How does a small protein grip a surface where greasy side chains sit among charged ones and exposed backbone? It has to cover the nonpolar parts while leaving polar groups either a partner or access to water. That is the problem posed by this site on a bacterial HicB-like antitoxin domain-containing protein, and the binder here is a helical minibinder of 94 residues.

The target sequence is: MKGQKTIHSYSVFYETARGGGYVAYVPTLPGCHTQGETLEEAEKNIREAVELYLESMTLHNESIPQESKSFQSTIYIPTPLRTF

The starting binder sequence is: SFREYMAKVAQKIKDFMIRLTDILLEQPDISEERKKKIINVMNNLATPLIAMLEEGGYPQEVILSGADFFADFFKGIPEGEETLKKLKEFLKNV

Co-folded model of the target and the binder:
């Protein structure tokens, strides 16, 4: 593919951290996680982590991991199941 | 106490991080810009794990995966590879 760059996409998950701030992680890249005081900072930090890791893999002629097709949903479970 | 034990584990991980940072900074073939980025990524990865340990948690699988994530940055750097090997052995015995 001459003159064309491959686009890699990865799902990022964000969680609030105990004591404030956020943790971000990329399940397709085991161990790839970071933190930030704001969501914006966490997004910036996880982007840098992923970019740097993929650059390192390329430098070492390693295959870039591909994200498997994934789906997300939310289920709602009432608790307590009995209120009386 | 179990919490005191986890605080000692957290301190040991901090010591490994300092050693890895020093090893990285000593590499003449890595640009200063790339060193800074790698150090920032490593610190941001380790900080929440250390906090979990200090609160008495031990997410071993996550910590070991984090060490493997670092390993790629030190590939071809024998002292870094050895230090990461020691860190992983320490973590497996916690």
């Amino acid at each position: 593919m001459k003159g064309q760059k491959t686009i890699h996409s990865y799902s990022v998950f964000y969680e609030t951290a105990r004591g404030g701030g956020y943790v971000a992680y990329v399940p397709t890249l085991p161990g790839c996680h970071t933190q930030g005081e704001t969501l914006e900072e966490a997004e910036k930090n996880i982007r840098e982590a992923v970019e740097l890791y993929l650059e390192s893999m390329t430098l070492h002629n390693e295959s870039i991991p591909q994200e498997s097709k994934s789906f997300q949903s939310t289920i709602y479970i009432p608790t307590p199941l009995r209120t009386f | 106490s179990f919490r005191e034990y986890m605080a000692k584990v957290a301190q040991k991980i901090k010591d490994f991080m300092i050693r890895l940072t020093d090893i990285l900074l000593e590499q003449p073939d890595i640009s200063e810009e790339r060193k800074k980025k790698i150090i920032n990524v490593m610190n941001n990865l380790a900080t929440p794990l250390i906090a979990m340990l200090e609160e008495g948690g031990y997410p071993q699988e996550v910590i070991l995966s984090g060490a493997d994530f670092f390993a790629d940055f030190f590939k071809g750097i024998p002292e870094g590879e050895e230090t990461l090997k020691k860190l992983k052995e320490f973590l497996k015995n916690v």

All structures are computed, and every verdict on binding is a prediction drawn from a modelled interface, not a measurement. Each trial makes one swap in the current lead, the best design so far.

The first trial swaps N to L at position 44, in the binder's second helix, where the asparagine rests against target T34. Is the variant predicted to be a stronger binder than the start, or a weaker one? A weaker one, so the swap is dropped. The variant has no reliable modelled placement, which leaves its contacts unknown. A polar amide may suit this stretch of target strand better than a hydrocarbon.

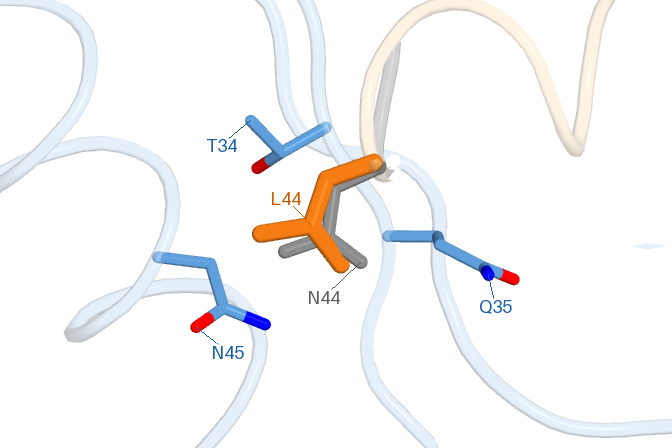
N to L at position 44, with the old side chain gray, the new one orange, and target T34, Q35 and N45 blue. These views use one predicted model apiece and draw its polar contacts as dashes; the text goes by what most predictions agree on, which may be fewer bonds.

Binder K37, also in the second helix, lies against target L52. Does K to R at position 37 push predicted affinity up or down? Up, and the variant becomes the current lead. R37 keeps the L52 contact and forms salt bridges with target E48 and E55, although binder N40 loses its hydrogen bond to E48 and binder D72 its packing against target Y53. Arginine's broad, charged tip probably reaches these carboxylates more readily than lysine's does.

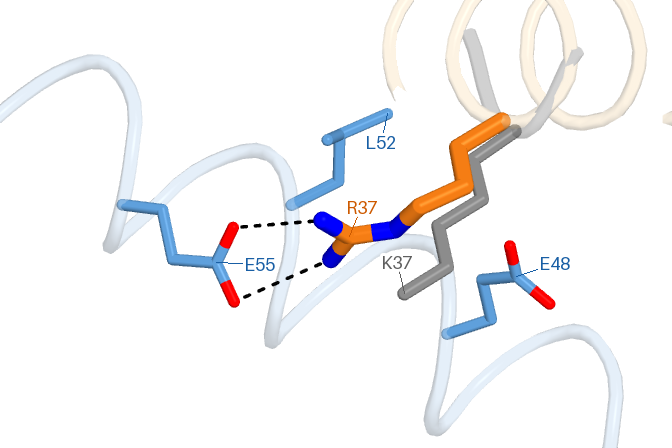
K to R at position 37, beside target E48, L52 and E55.

A helical turn away, binder R34 forms a salt bridge with target E55. Would you expect R to F at position 34 to be affinity-enhancing, affinity-reducing or neutral? Strongly affinity-reducing, by prediction, and R34 stays. No trustworthy arrangement of the complex emerges. The likely cost is the ion pair, since a phenyl ring has no positive charge to offer the glutamate.

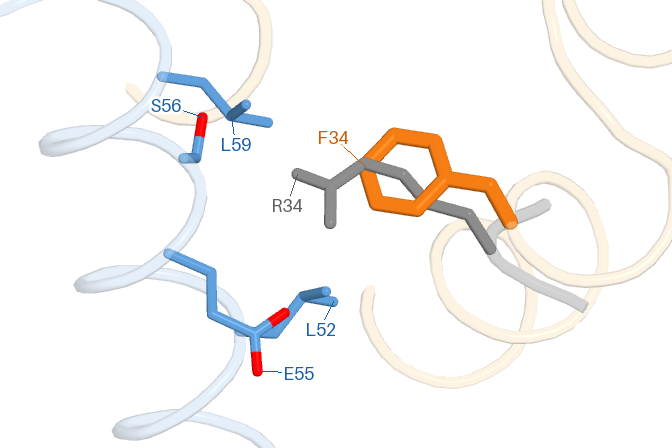
R to F at position 34, overlaid on the earlier design's pose, with target L52, E55, S56 and L59.

The binder has its own E55, which leans on target R18 and pairs with its charge. Does E to D at position 55 reduce predicted binding? No, it holds at about the same level, and the current lead is kept. The shorter aspartate only grazes R18, which suggests that this salt bridge contributes little.

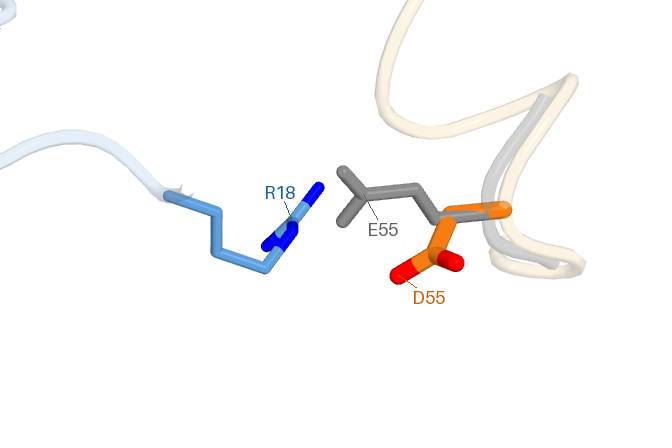
E to D at binder position 55, near target R18.

In the third helix, binder F69 nestles against target G31, C32 and Y53. With F to I at position 69, does the design lose predicted affinity? Yes, a great deal, and the swap is discarded. The modelling cannot place this variant with confidence. A short, branched isoleucine probably cannot cover the surface that the flat ring does.

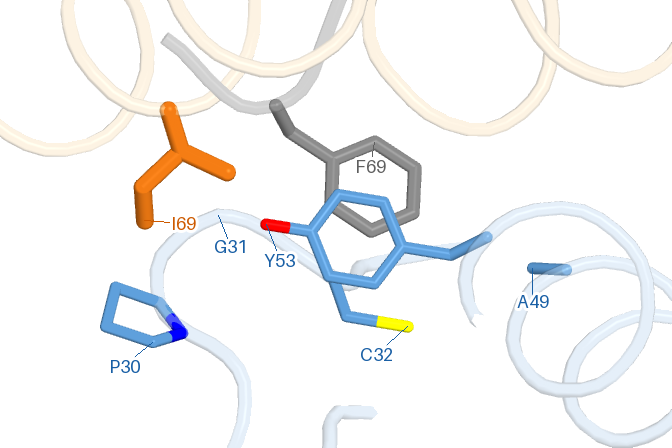
F to I at position 69, overlaid on the earlier design's pose, with target P30, G31, C32, A49 and Y53.

Back in the second helix, binder L45 touches target H33. Which better describes the prediction for L to A at position 45, a stronger binder or a weaker one? A stronger binder, and the swap is carried forward alongside R37. A45 still touches H33, and a backbone hydrogen bond now joins them. A smaller side chain may let the helix settle closer to the target strand.

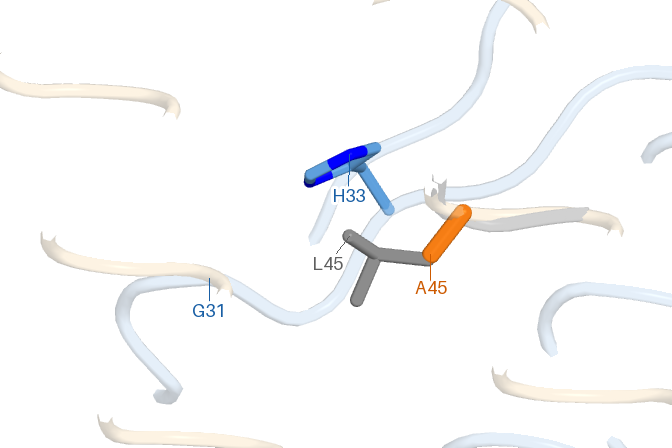
L to A at position 45, with target G31 and H33.

Binder L49, one turn along, also rests on target H33. Which way does Y in its place, L to Y at position 49, move the computed affinity? Neither way, it seems, so L49 remains. The tyrosine finds no lasting partner. Binder P48 gains contact with target V23 and T34, and binder S65 bonds to the backbone of target G31, while binder A45 leaves H33 and binder N44 loses a hydrogen bond to target Q35. These gains and losses may cancel.

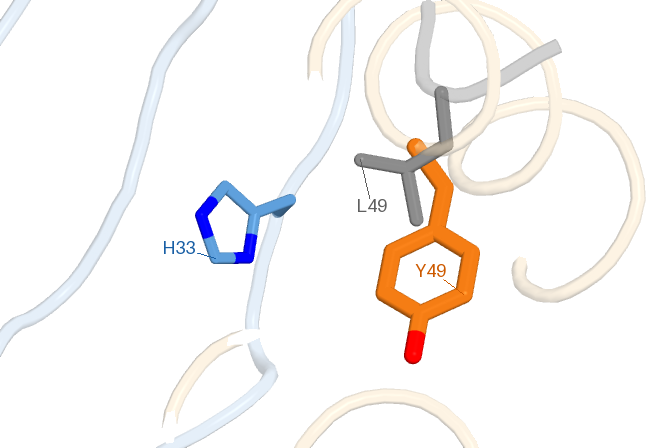
L to Y at position 49, near target H33.

With A45 now in place, binder F69 still sits against target G31, C32 and Y53. In this setting, how would you classify F to I at position 69: predicted to enhance affinity, reduce it or leave it alone? To reduce it sharply, and F69 is retained. Again there is no dependable bound structure, so the alanine apparently does nothing to make up for the missing ring.

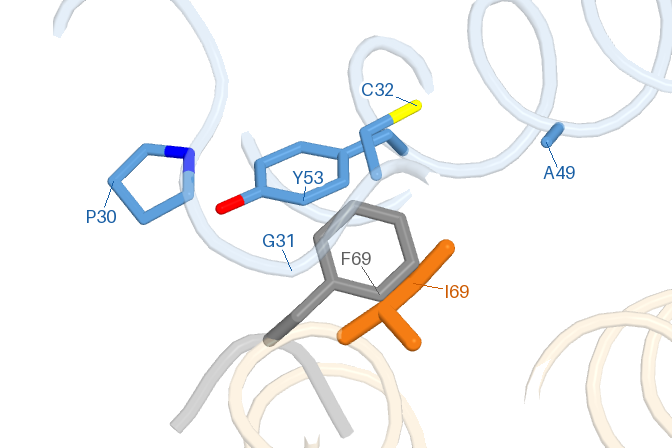
F to I at position 69, among target P30, G31, C32, A49 and Y53.

Binder G66, in the third helix, only brushes target G31. Does G to F at position 66 reduce modelled binding? No, it increases it, giving a new current lead. The ring lies against target H33, which binder A45 and L49 give up. Binder P48 now meets target V23 and H33, and binder S65 hydrogen-bonds to the G31 backbone. Phenylalanine plausibly fills space that glycine leaves empty, and it may also steady the helix.

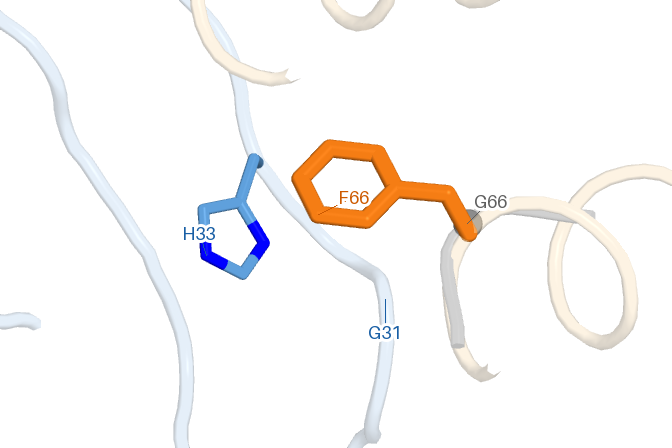
G to F at position 66, with target G31 and H33.

Binder I38, in the second helix, presses on target L52. Is predicted affinity lost with I to Y at position 38? Yes, heavily, so I38 stays. Y38 still meets L52, but binder P48 and F66 come away from target H33, and binder D72 from target Y53. New contacts from binder E55, V62 and F69 to target R18, H33 and A49, respectively, evidently fail to compensate. The bulky ring may shift how the whole binder sits.

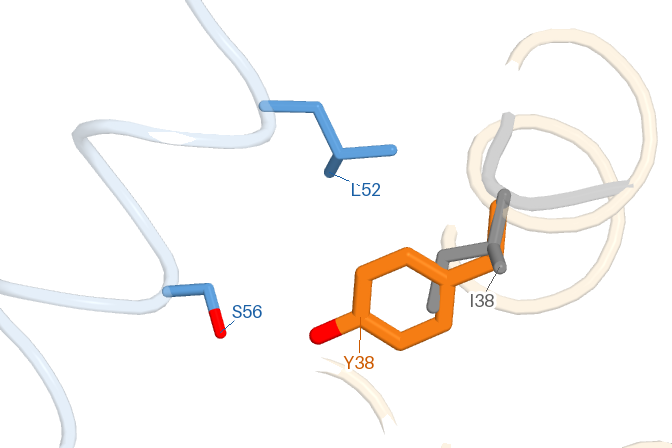
I to Y at position 38, beside target L52 and S56.

Binder R37 lies across target L52 and pairs with target E48 and E55. Should R to D at position 37 give a stronger or a weaker predicted binder? A far weaker one, and the arginine is kept. D37 still touches L52, but the salt bridges vanish. A negative charge near these glutamates probably adds repulsion, which fits the preference for arginine over lysine as a matter of pairing with them.

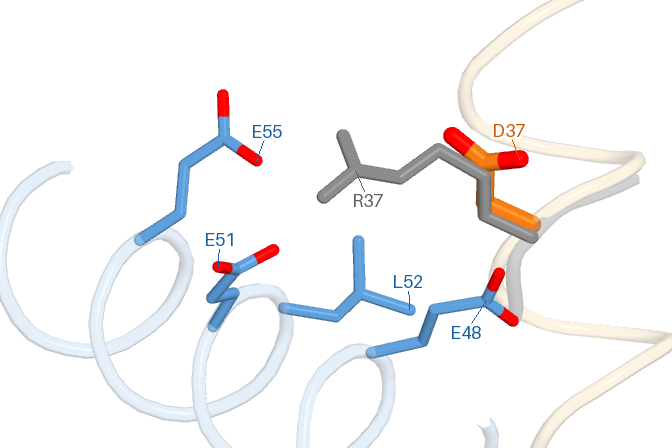
R to D at position 37, with target E48, E51, L52 and E55.

The next trial swaps F to L at position 69, replacing the ring that contacts target G31, C32 and Y53. Does computed affinity go up or down? Far down, and the current lead stands. Leucine touches the same residues. Elsewhere, binder R34 trades its salt bridge with target E55 for a hydrogen bond to target S56, binder P48 leaves target V23 and H33, and binder A45 returns to H33. Taken with isoleucine, this suggests that the ring's size and flatness matter beyond greasiness alone.

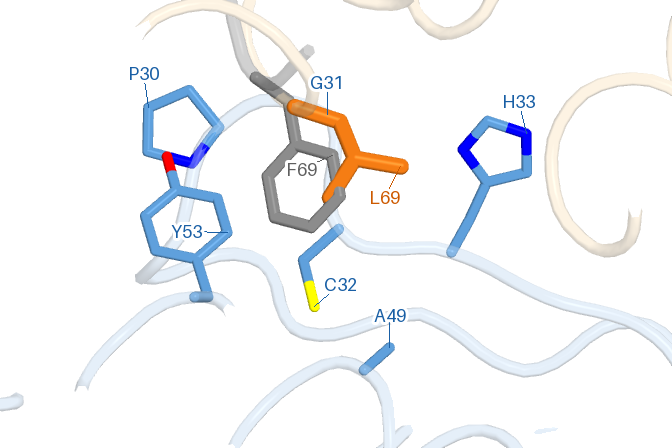
F to L at position 69, among target P30, G31, C32, H33, A49 and Y53.

In the current lead, binder A45 makes only glancing contact with target H33. Is A to T at position 45 predicted to be affinity-enhancing, affinity-reducing or neutral? Affinity-reducing, so alanine stays. T45 hydrogen-bonds to the H33 backbone, but binder N44 loses its bond to target Q35. Since leucine also ranks below alanine, room here may be limited.

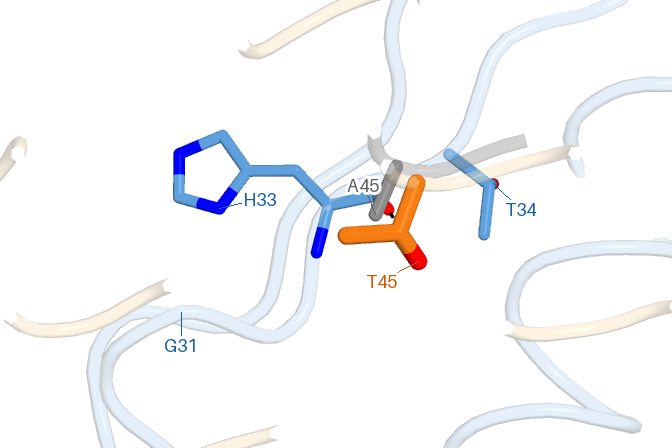
A to T at position 45, with target G31, H33 and T34.

Binder E79, in the fourth helix, has no persistent contact with the target. Does E to D at position 79 reduce predicted binding? Yes, it does, and the swap is set aside. D79 has no steady partner either, so the contacts do not explain the result. Aspartate's poorer fit to helices is one possibility.

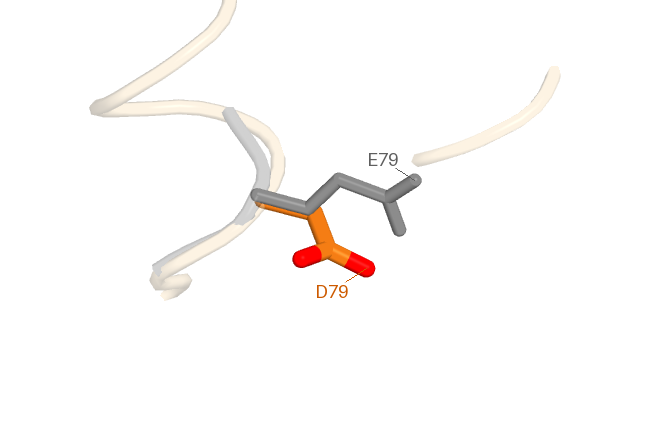
E to D at position 79, with no target residue close enough to be drawn.

Binder F73, in the third helix, covers target L52, Y53 and S56. Does the design lose expected affinity with F to Y at position 73? Yes, and F73 is retained. Tyrosine keeps the same neighbours, but binder D72 loses its hydrogen bond to the backbone of target M57. The added hydroxyl may be awkward to accommodate and disturb the adjacent residue.

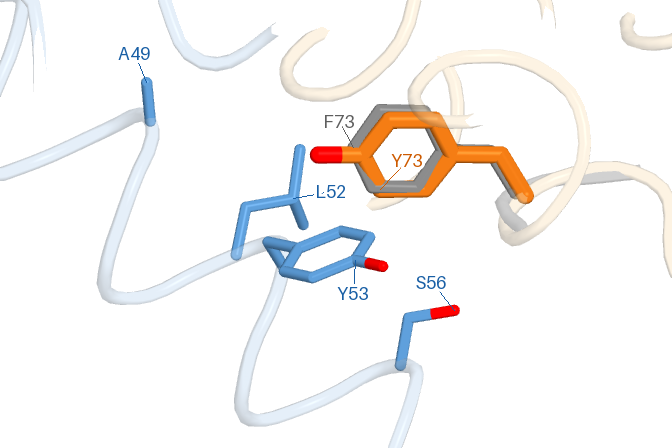
F to Y at position 73, with target A49, L52, Y53 and S56.

Next door, binder D72 touches target Y53, hydrogen-bonds with target S56, H60 and the M57 backbone, and sits near the like charge of target E62. Is D to S at position 72 predicted to make a stronger binder or a weaker one? Neither, as the two rank about equally and the current lead is unchanged. S72 keeps only the Y53 contact and a backbone hydrogen bond to S56. Binder F73 slips off S56, while binder E55 pairs again with target R18. Relief from charge repulsion may offset the lost bonds.

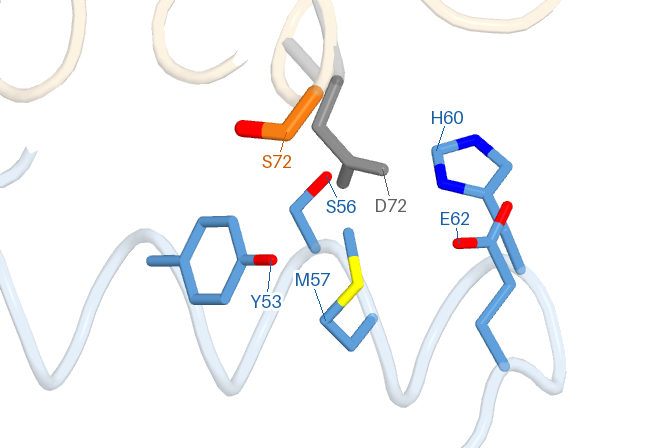
D to S at position 72, with target Y53, S56, M57, H60 and E62.

D to E at position 72 lengthens that same aspartate, with its links to target Y53, S56, M57 and H60. Does this push modelled affinity up or down? Up, and the variant takes over as the current lead. E72 keeps the side-chain hydrogen bonds and now packs against S56 and M57 as well as Y53, though a backbone bond to H60 goes and target E62 remains close. As the charge is unchanged, the gain probably comes from extra reach and packing.

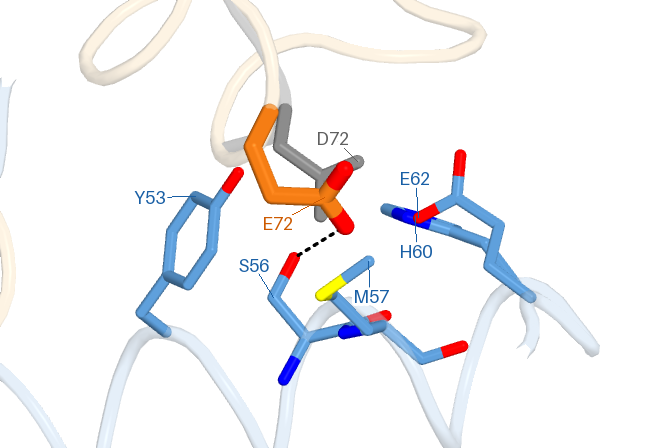
D to E at position 72, with target Y53, S56, M57, H60 and E62.

Binder S65, in the third helix, touches target P30 and hydrogen-bonds to the backbone of target G31. Would you class S to Q at position 65 as enhancing, reducing or neutral for predicted affinity? About neutral, and serine is kept. Q65 retains the P30 contact but loses the hydrogen bond, and binder P48 parts from target T34 and Q35. These particular contacts seem dispensable.

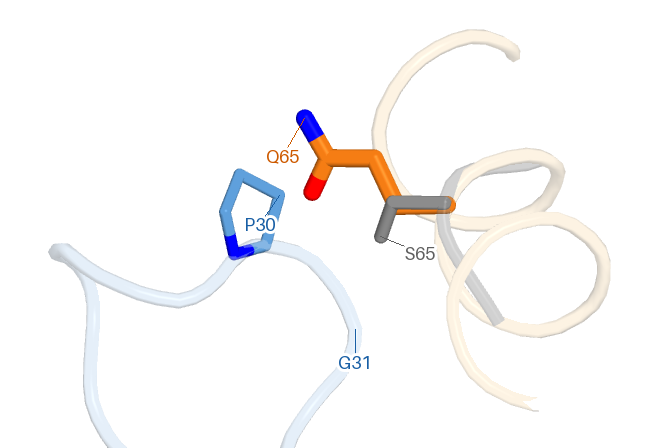
S to Q at position 65, beside target P30 and G31.

The best design overall carries K to R at position 37, L to A at position 45, G to F at position 66 and D to E at position 72. Its predicted binding is far better than that of the start, and its interface is modelled with confidence.

Its sequence is: SFREYMAKVAQKIKDFMIRLTDILLEQPDISEERKKRIINVMNNAATPLIAMLEEGGYPQEVILSFADFFAEFFKGIPEGEETLKKLKEFLKNV

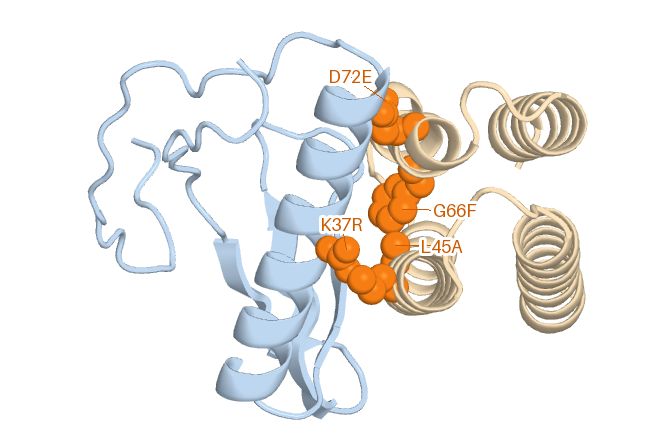
The whole final complex, with the target pale blue, the binder pale orange and the side chains that differ from the start as orange spheres.

Along the target's helix, the predictions favor positive charge beside closely fitted nonpolar groups. That means arginines at binder positions 34 and 37 facing target E55, isoleucine at 38 against target L52, and phenylalanines at 69 and 73 around target Y53. Glutamate at binder position 72 is preferred for reaching target S56, M57 and H60. Along the target's strand, they favor a polar asparagine at binder position 44, a small alanine at 45 and a phenylalanine at 66 to meet target H33.

Binder positions 49, 55 and 65 tolerate the swaps tried. The predictions argue most strongly against an aliphatic replacement at 69, tyrosine at 38, phenylalanine at 34 and an acid at 37, and less strongly against leucine at 44, larger side chains at 45, an added hydroxyl at 73 and aspartate at 79.